# Fitting a nanobody to holo-[acyl-carrier-protein] synthase

A protein surface that mixes greasy and charged side chains poses an awkward problem. A binder has to cover the nonpolar parts closely, yet any charge it shields from water needs a polar partner in return. The helical site considered here, on bacterial holo-[acyl-carrier-protein] synthase, is such a surface, with aromatic rings lying among arginines and acidic residues.

Every structure and every effect on binding described here was predicted by computer, and none was measured.

Target sequence: MVGVDLVEVGRIRDVASRFGDRFLKRVFTRRELEYCTGRRDPYPHLAARWAAKEAFVKALGAGFGRGIKWKDVELLPGGDRPYLVLSGRASELLGEGRAEVSISHTDSYAVAVVVIFPR

Starting nanobody: QVQLVESGGGLVQAGGSLRLSCAASGRTLSSYIIGWFRQAPGKERESVAAILGTGDITHYADSVKGRFTISRDNSKNTVYLQMNSLKPEDTAVYYCAAERLFSSSRPKEYDYWGQGTQVTVSS

The predicted pose of the binder on its target:
């Protein structure tokens, strides 16, 4: 099972400008925000986190809202590469499966690929 | 695919109130921004209010701030616009629209639009 998502960095800037920090705190975990805002330009990194959340739910064939919440899918920096931390409904639907993620971004776009390996 | 249907428009005297409804079908709106727009005759369509699909984060045009309230009923997949202290300048066709929160394919455009509902405020 595989999901991919491509996010325009300018899009996340536009939404944040309309809704302010309340939007960021609704979508991203404290740990995600701490990492991203520690960067010179946080928006490519925020876009990558969103792309990872979308790519994961696409890989499951599930959706956000009453199913999976945005914060249930957390992308954290790792030593060699970033990794997913799953909670709530996302963890329940994954079950005994394993999710792997890879990301890349430019100043303009971020991409995430999530592969789910069933048990 | 999302379908949007507006209702609640009508004729009202200045100072009065109306509540518009935007019922969505097809998909849960949690990953969407839902907005109300209006267009008066001879004018460009303008944004009035917007809400994140989660129902707690809103934005308003300066011309309606303090008078209009956008809200969502999570159980009914419906977004409301409560319009109080209406003025003749609020006369327009009001449209509900929805766009994906982070769509990569259509920057700055809403993906789905309703057919509109007329609001007329008489002096």
């Amino acid at each position: 099972m595989v999901g991919v998502d491509l996010v325009e960095v300018g899009r996340i800037r536009d939404v944040a400008s309309r809704f302010g920090d309340r939007f960021l705190k609704r979508v991203f975990t404290r740990r995600e925000l701490e990492y991203c805002t520690g960067r010179r330009d946080p928006y490519p990194h925020l876009a990558a986190r969103w792309a990872a959340k979308e790519a994961f739910v696409k890989a499951l064939g599930a959706g956000f809202g009453r199913g999976i919440k945005w914060k249930d899918v957390e992308l954290l920096p790792g030593g060699d590469r970033p990794y997913l931390v799953l909670s709530g409904r996302a963890s329940e639907l994954l079950g005994e499966g394993r999710a792997e993620v890879s990301i890349s971004h430019t100043d303009s776009y971020a991409v995430a690929v999530v592969v789910i390996f069933p048990r | 695919q999302v379908q949007l249907v507006e209702s609640g428009g009508g004729l009202v005297q200045a100072g009065g109130s109306l509540r518009l409804s935007c019922a969505a079908s097809g998909r849960t709106l949690s990953s969407y921004i839902i907005g109300w727009f209006r267009q008066a005759p001879g004018k460009e369509r303008e944004s009035v209010a917007a809400i994140l699909g989660t129902g707690d984060i809103t934005h308003y045009a300066d011309s309606v701030k303090g008078r209009f309230t956008i809200s969502r009923d999570n159980s009914k997949n419906t977004v409301y616009l409560q319009m109080n202290s209406l003025k003749p300048e609020d006369t327009a066709v009001y449209y509900c629209a929805a766009e994906r929160l982070f769509s990569s394919s259509r920057p700055k455009e809403y993906d789905y639009w309703g057919q509109g509902t007329q609001v007329t405020v008489s002096s």

Residues are numbered sequentially along each chain, without an antibody numbering scheme. The starting nanobody bound in the model mainly through two loops. CDR2 lay over the target's F19, R22, R26 and W70, while CDR3 reached R11, V15, F23 and W50. Each variant was made from the best design so far, the incumbent, and ranked against it on predicted binding. All changes were in the binder.

## 1. R100G

The binder's R100, in CDR3, hydrogen-bonded to the target's R11 through its backbone. With glycine there, the variant ranked worse and was dropped.

It had no reliable docked position, so its contacts could not be read. A backbone bond needs no particular side chain, but glycine adds flexibility and may have loosened the loop that presented it.

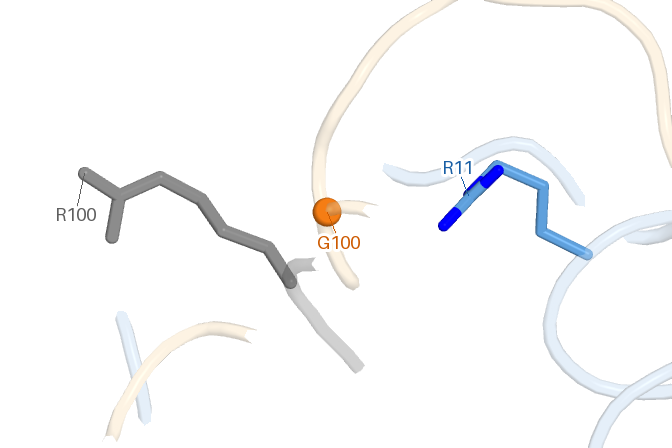
R100G near the target's R11, with the old side chain in gray, the new one in orange and target residues in blue. Here and below, any dashes link polar atoms that lie close in one sampled model; the text follows the consensus of the predictions, so the two can differ.

## 2. S104T + Y110S

Both CDR3 residues were peripheral, S104 grazing the target's E8 and Y110 its R18. The variant ranked level with the incumbent, which stayed.

T104 only brushed the target's L6, and S110 made no lasting contact. Elsewhere, the binder's E99 gained packing against R11 and F102 against W70, while L101 lost V15. These shifts may have roughly cancelled.

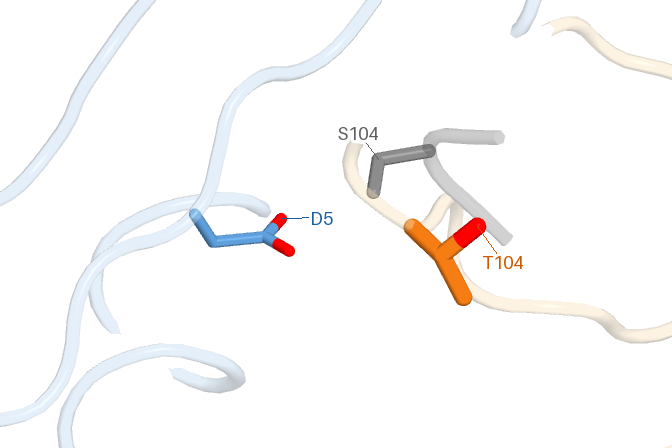
S104T near the target's D5, with the old binder laid onto the new pose.

## 3. T54S + L101A + S104P

In CDR2, T54 hydrogen-bonded to the target's R26 and rested on W70. In CDR3, L101 lay against V15, F23, W50 and W70 and made a backbone bond to R11, while S104 skimmed E8. This combination ranked worse and was set aside.

No dependable complex emerged. Trimming leucine to alanine removes much nonpolar surface, a plausible cause, but the proline or the loss of threonine's methyl group could also have contributed.

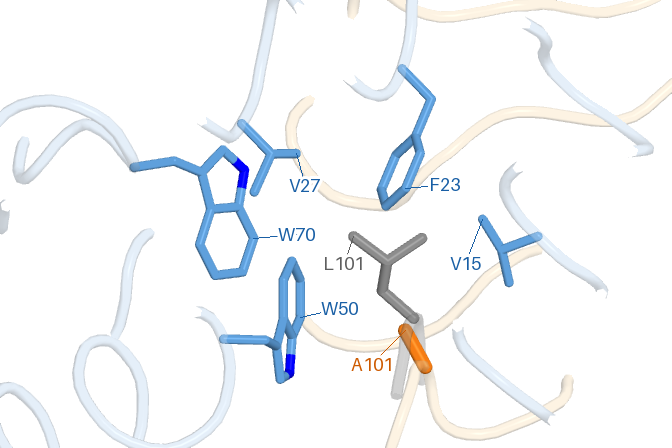
L101A with the target's V15, F23, V27, W50 and W70.

## 4. L52I + G55L + I57V

These changes all fell in CDR2. L52 touched the target's F19 and W70, I57 touched F19, R22 and R26, and G55 had no stable contact. The variant ranked far better and became the incumbent.

L55 now nestled against the target's F23, R26, V27 and W70, with a backbone hydrogen bond to R26. I52 lay against F19 and F23, and V57 kept its predecessor's partners while adding F23. The gain came despite the loss of the binder's T54 hydrogen bond and D56 salt bridge to R26, and of I33's contact with V15.

Covering a nonpolar patch with leucine where there had been no side chain is an attractive explanation, although the three changes were never tested separately.

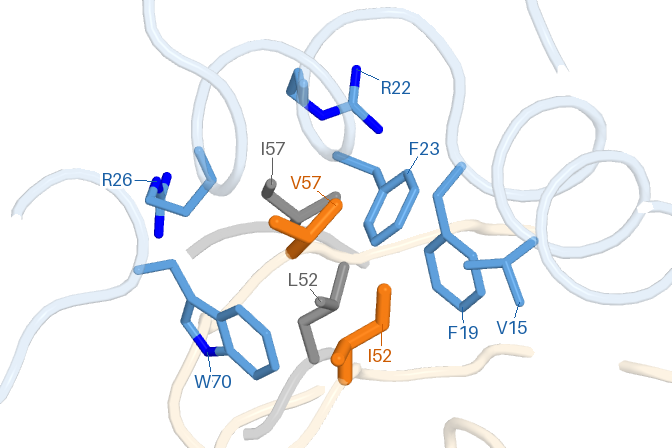
I57V and L52I among the target's V15, F19, R22, F23, R26 and W70.

## 5. V57E

The binder's V57 sat against the target's F19, F23, R22 and R26, so glutamate brought a negative charge toward both rings and arginines. The result ranked far worse, and valine stayed.

E57 formed a salt bridge with R26 and still touched R22, but it lost both phenylalanines. The ion pair apparently could not repay the lost nonpolar contact and the cost of drawing a carboxylate out of water. Nearby positive charge is not reason enough to add an acid.

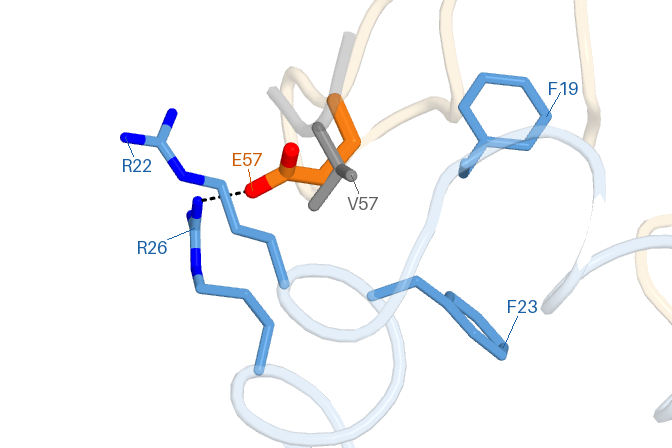
V57E beside the target's F19, R22, F23 and R26.

## 6. I52D + P107K

I52 of CDR2 contacted the target's F19 and F23, whereas P107 of CDR3 just reached R11. Ranking far worse, this variant was discarded.

Its placement on the target was uncertain. Aspartate is a poor partner for phenylalanine rings, and lysine both removed proline's backbone restraint and put a positive charge near an arginine. Either could have been responsible.

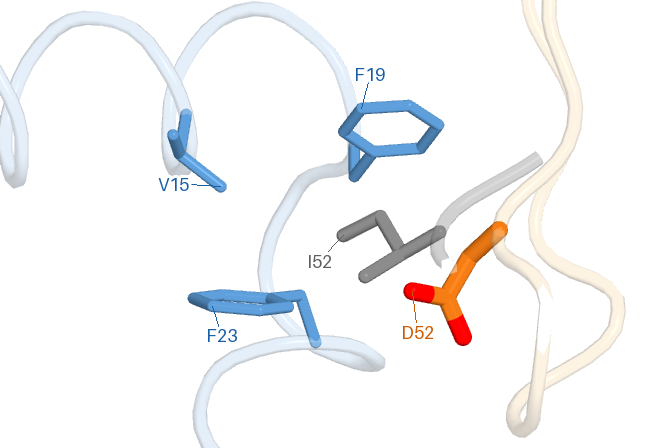
I52D with the target's V15, F19 and F23.

## 7. R100D + F102Y

R100 still made its backbone bond to the target's R11, and F102 lay among R11, I12, V15, F23 and W50. The pair ranked better, and both changes were carried forward.

D100 preserved the backbone bond. Y102 rested against W50 and E54 and hydrogen-bonded to E54, giving up the phenylalanine's other partners. Meanwhile the binder's I52 lost F23, L101 lost V15, and E99 came close to the like-charged D14 of the target.

Tyrosine may suit a boundary between an aromatic and an acidic residue, and aspartate may sit more comfortably than arginine beside R11. Neither change can be credited alone.

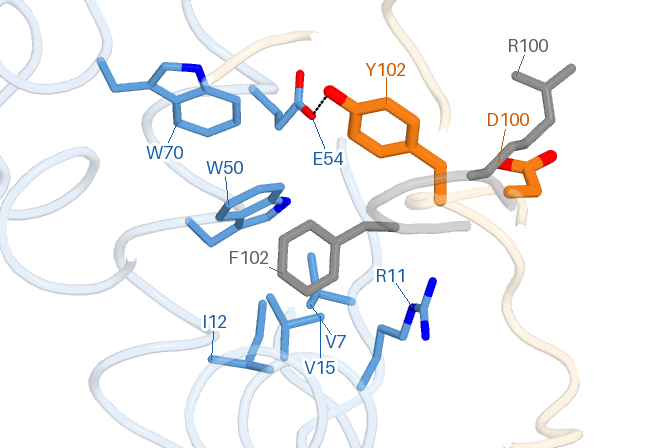
F102Y and R100D with the target's V7, R11, I12, V15, W50, E54 and W70.

## 8. S105A

S105 of CDR3 had only slight contact with the target's E8. Alanine left the ranking essentially unchanged and was not adopted.

A105 made a backbone hydrogen bond to E8 and lay against E8, G10 and R11. These additions brought no clear predicted benefit, perhaps because contacts at the edge of a site compete with water.

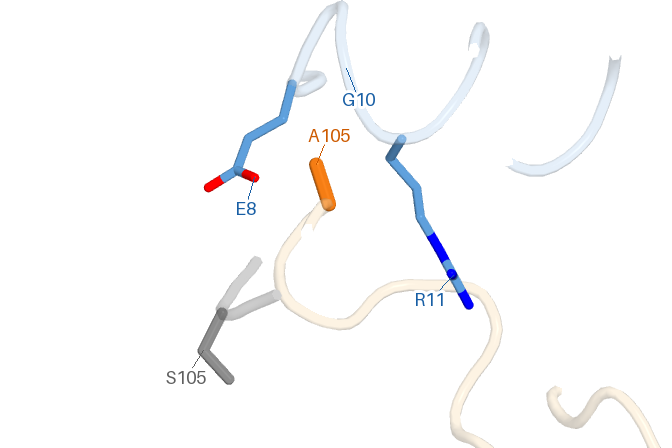
S105A by the target's E8, G10 and R11, with the old binder laid onto the new pose.

## 9. I51V + D100S + L101F

The binder's I51 grazed the target's F19. D100 and L101 both made backbone bonds to R11, and L101 also leaned on W50. The variant ranked worse, so the incumbent held.

V51 remained marginal. F101 spread across R11, I12, V15 and W50, and the binder's Y102 gained a hydrogen bond to W50, but neither S100 nor F101 kept its backbone bond to R11. The larger ring may have displaced the loop, or removing the aspartate may have weakened its attraction to the arginine.

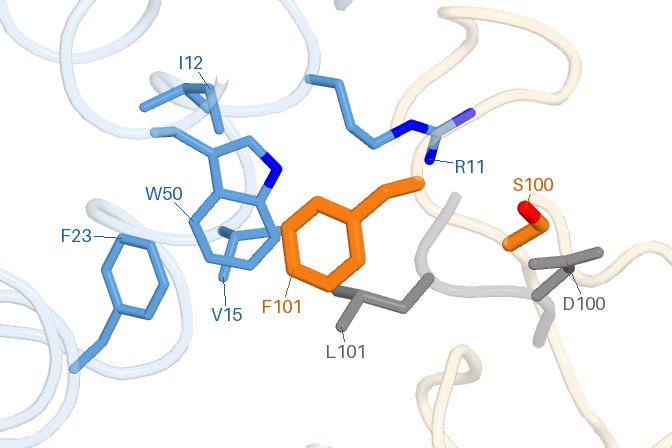
L101F and D100S with the target's R11, I12, V15, F23 and W50.

## 10. L55I + Y102N + S105L

L55 covered the target's F23, R26, V27 and W70, Y102 engaged W50 and E54, and S105 skimmed E8. Together the changes ranked far worse and were rejected.

I55 kept leucine's partners and its backbone bond. N102 hydrogen-bonded to W50 and E54 and still touched W50, L105 stayed peripheral, and the binder's I52 regained F23. These contacts do not explain so large a fall. Loss of the tyrosine ring and a poorer fit of the β-branched isoleucine are both possibilities.

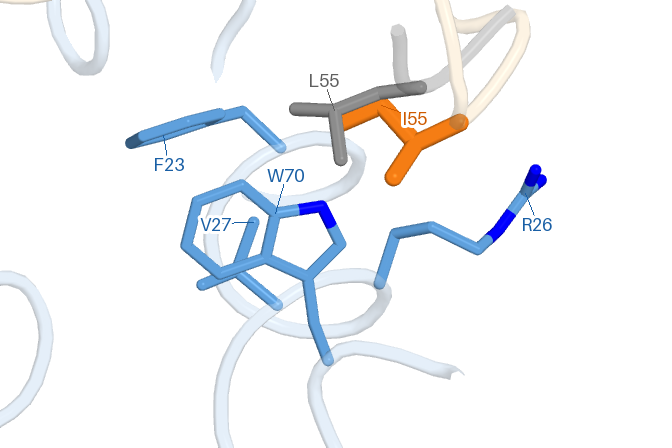
L55I against the target's F23, R26, V27 and W70.

## 11. G53V

G53 lay within CDR2 and had no persistent contact with the target. The valine variant ranked better and took over as incumbent.

V53 made no persistent contact either, but the binder's D56 gained a backbone hydrogen bond to the target's R26. The effect was probably indirect: valine allows fewer backbone conformations than glycine and may have steadied the loop in a shape suited to the site.

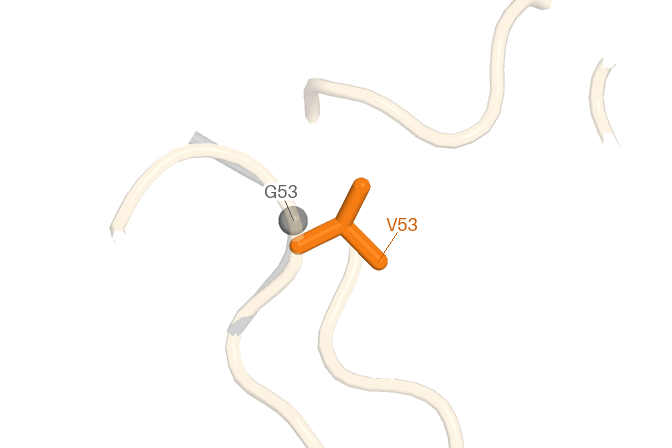
G53V, with no target residue close enough to be drawn.

## 12. S105A + R106P + K108G

In this stretch of CDR3, S105 brushed the target's R11, K108 brushed D14, and R106 had no regular partner. The variant ranked far worse and went no further.

It could not be docked with confidence. S105A alone had been neutral in an earlier incumbent, so suspicion falls on the proline and glycine. Both alter backbone preferences and could have reshaped the loop.

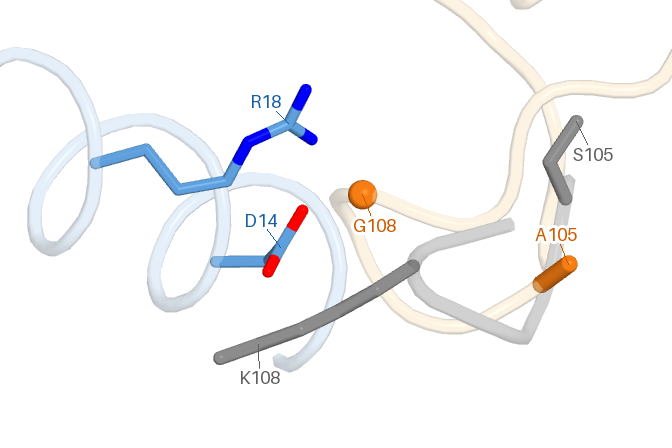
K108G and S105A near the target's D14 and R18, with the variant laid onto the earlier design's pose.

## 13. D56K + S103W

D56 of CDR2 made a backbone bond to the target's R26, and S103 of CDR3 lightly touched R11. The ranking came out about the same, leaving the incumbent in place.

K56 lost the bond and only grazed R26, while W103 settled against the target's E8. A loss may have offset a gain, or both positions may have mattered little.

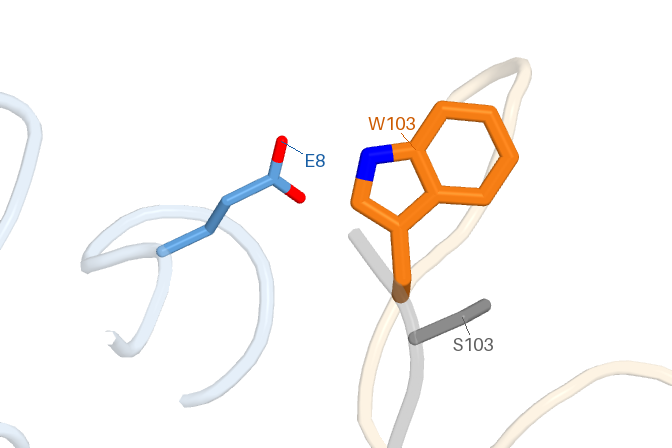
S103W beside the target's E8.

## 14. L101Q

In this incumbent, the only steady contact of the binder's L101 was its backbone bond to the target's R11. Glutamine ranked worse, and leucine was retained.

Q101 kept that bond, so the contacts give no explanation. The side chain was near V15 and W50, however, and a polar amide probably suited those surroundings less well.

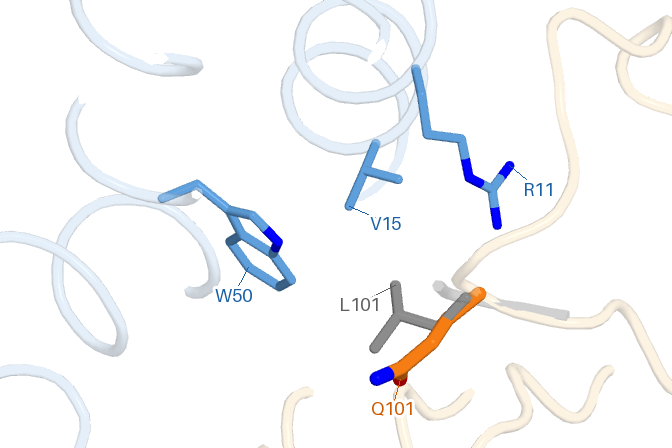
L101Q with the target's R11, V15 and W50.

## 15. L55Y + L101I + Y110F

L55 occupied the patch formed by the target's F23, R26, V27 and W70. L101 made its backbone bond to R11, and Y110 now hydrogen-bonded to R18. This variant ranked far worse and was not kept.

Y55 retained leucine's contacts and added a hydrogen bond to W50. I101 kept its bond and touched W50, while F110, lacking the hydroxyl, lost the bond to R18. That loss may have mattered, as may crowding by tyrosine or isoleucine, but the contacts do not single out a cause.

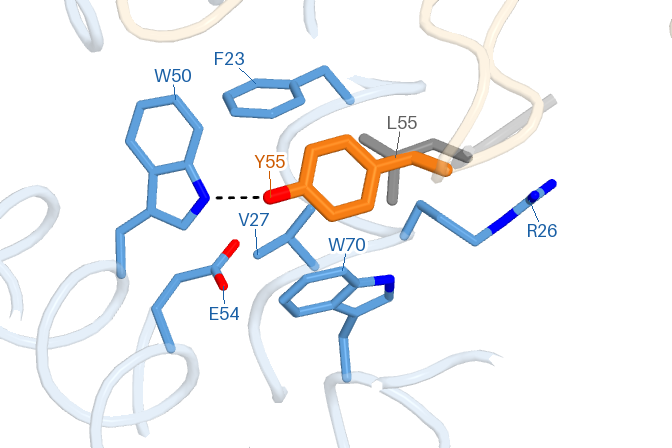
L55Y among the target's F23, R26, V27, W50, E54 and W70.

## The resulting design

The best design overall was variant 11, carrying L52I + G53V + G55L + I57V + R100D + F102Y. It ranked far better than the starting nanobody, and its interface was predicted with confidence.

Final sequence: QVQLVESGGGLVQAGGSLRLSCAASGRTLSSYIIGWFRQAPGKERESVAAIIVTLDVTHYADSVKGRFTISRDNSKNTVYLQMNSLKPEDTAVYYCAAEDLYSSSRPKEYDYWGQGTQVTVSS

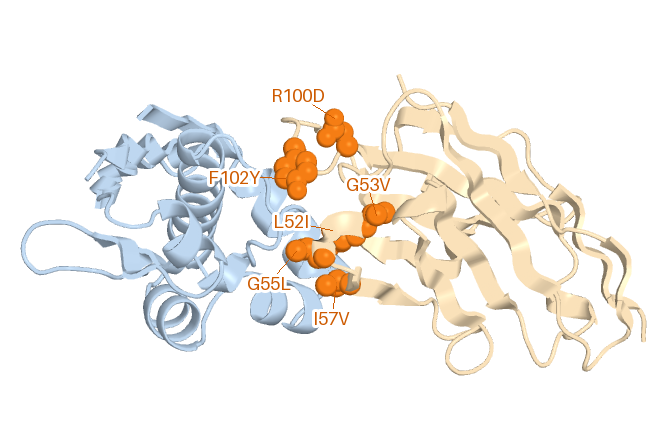
The whole final complex, with the target in pale blue, the binder in pale orange and side chains that differ from the start as orange spheres.

## What this target wants from a binder

The predictions favored an aliphatic CDR2 over the target's nonpolar patch. The binder's L55 covered F23, V27, W70 and part of R26, V57 spanned the phenylalanines and adjacent arginines, and I52 joined I33 and A50 against F19. Valine at binder position 53 helped without steady contact, probably by shaping the loop.

Around this core, the favored design met the target's arginines with polar groups: T58 bonded to R22, the backbones of L55 and D56 to R26, and Y110 to R18, whose backbone also bonded to H59. E99 formed salt bridges with R11 and R18, and the backbones of D100 and L101 held R11. Leucine was preferred to glutamine at binder position 101, and tyrosine at 102 fitted against the target's W50 and E54.

The predictions argued against glutamate at binder position 57 and glycine at 100. Less directly, because other changes came with them, they discouraged aspartate at 52, any of the replacements tried for L55 or Y102, and new prolines or glycines further along CDR3. Extra contacts near the target's E8 brought no clear gain. Overall, the models favored covering the aromatic patch and preserving loop shape over simply adding hydrogen bonds or salt bridges.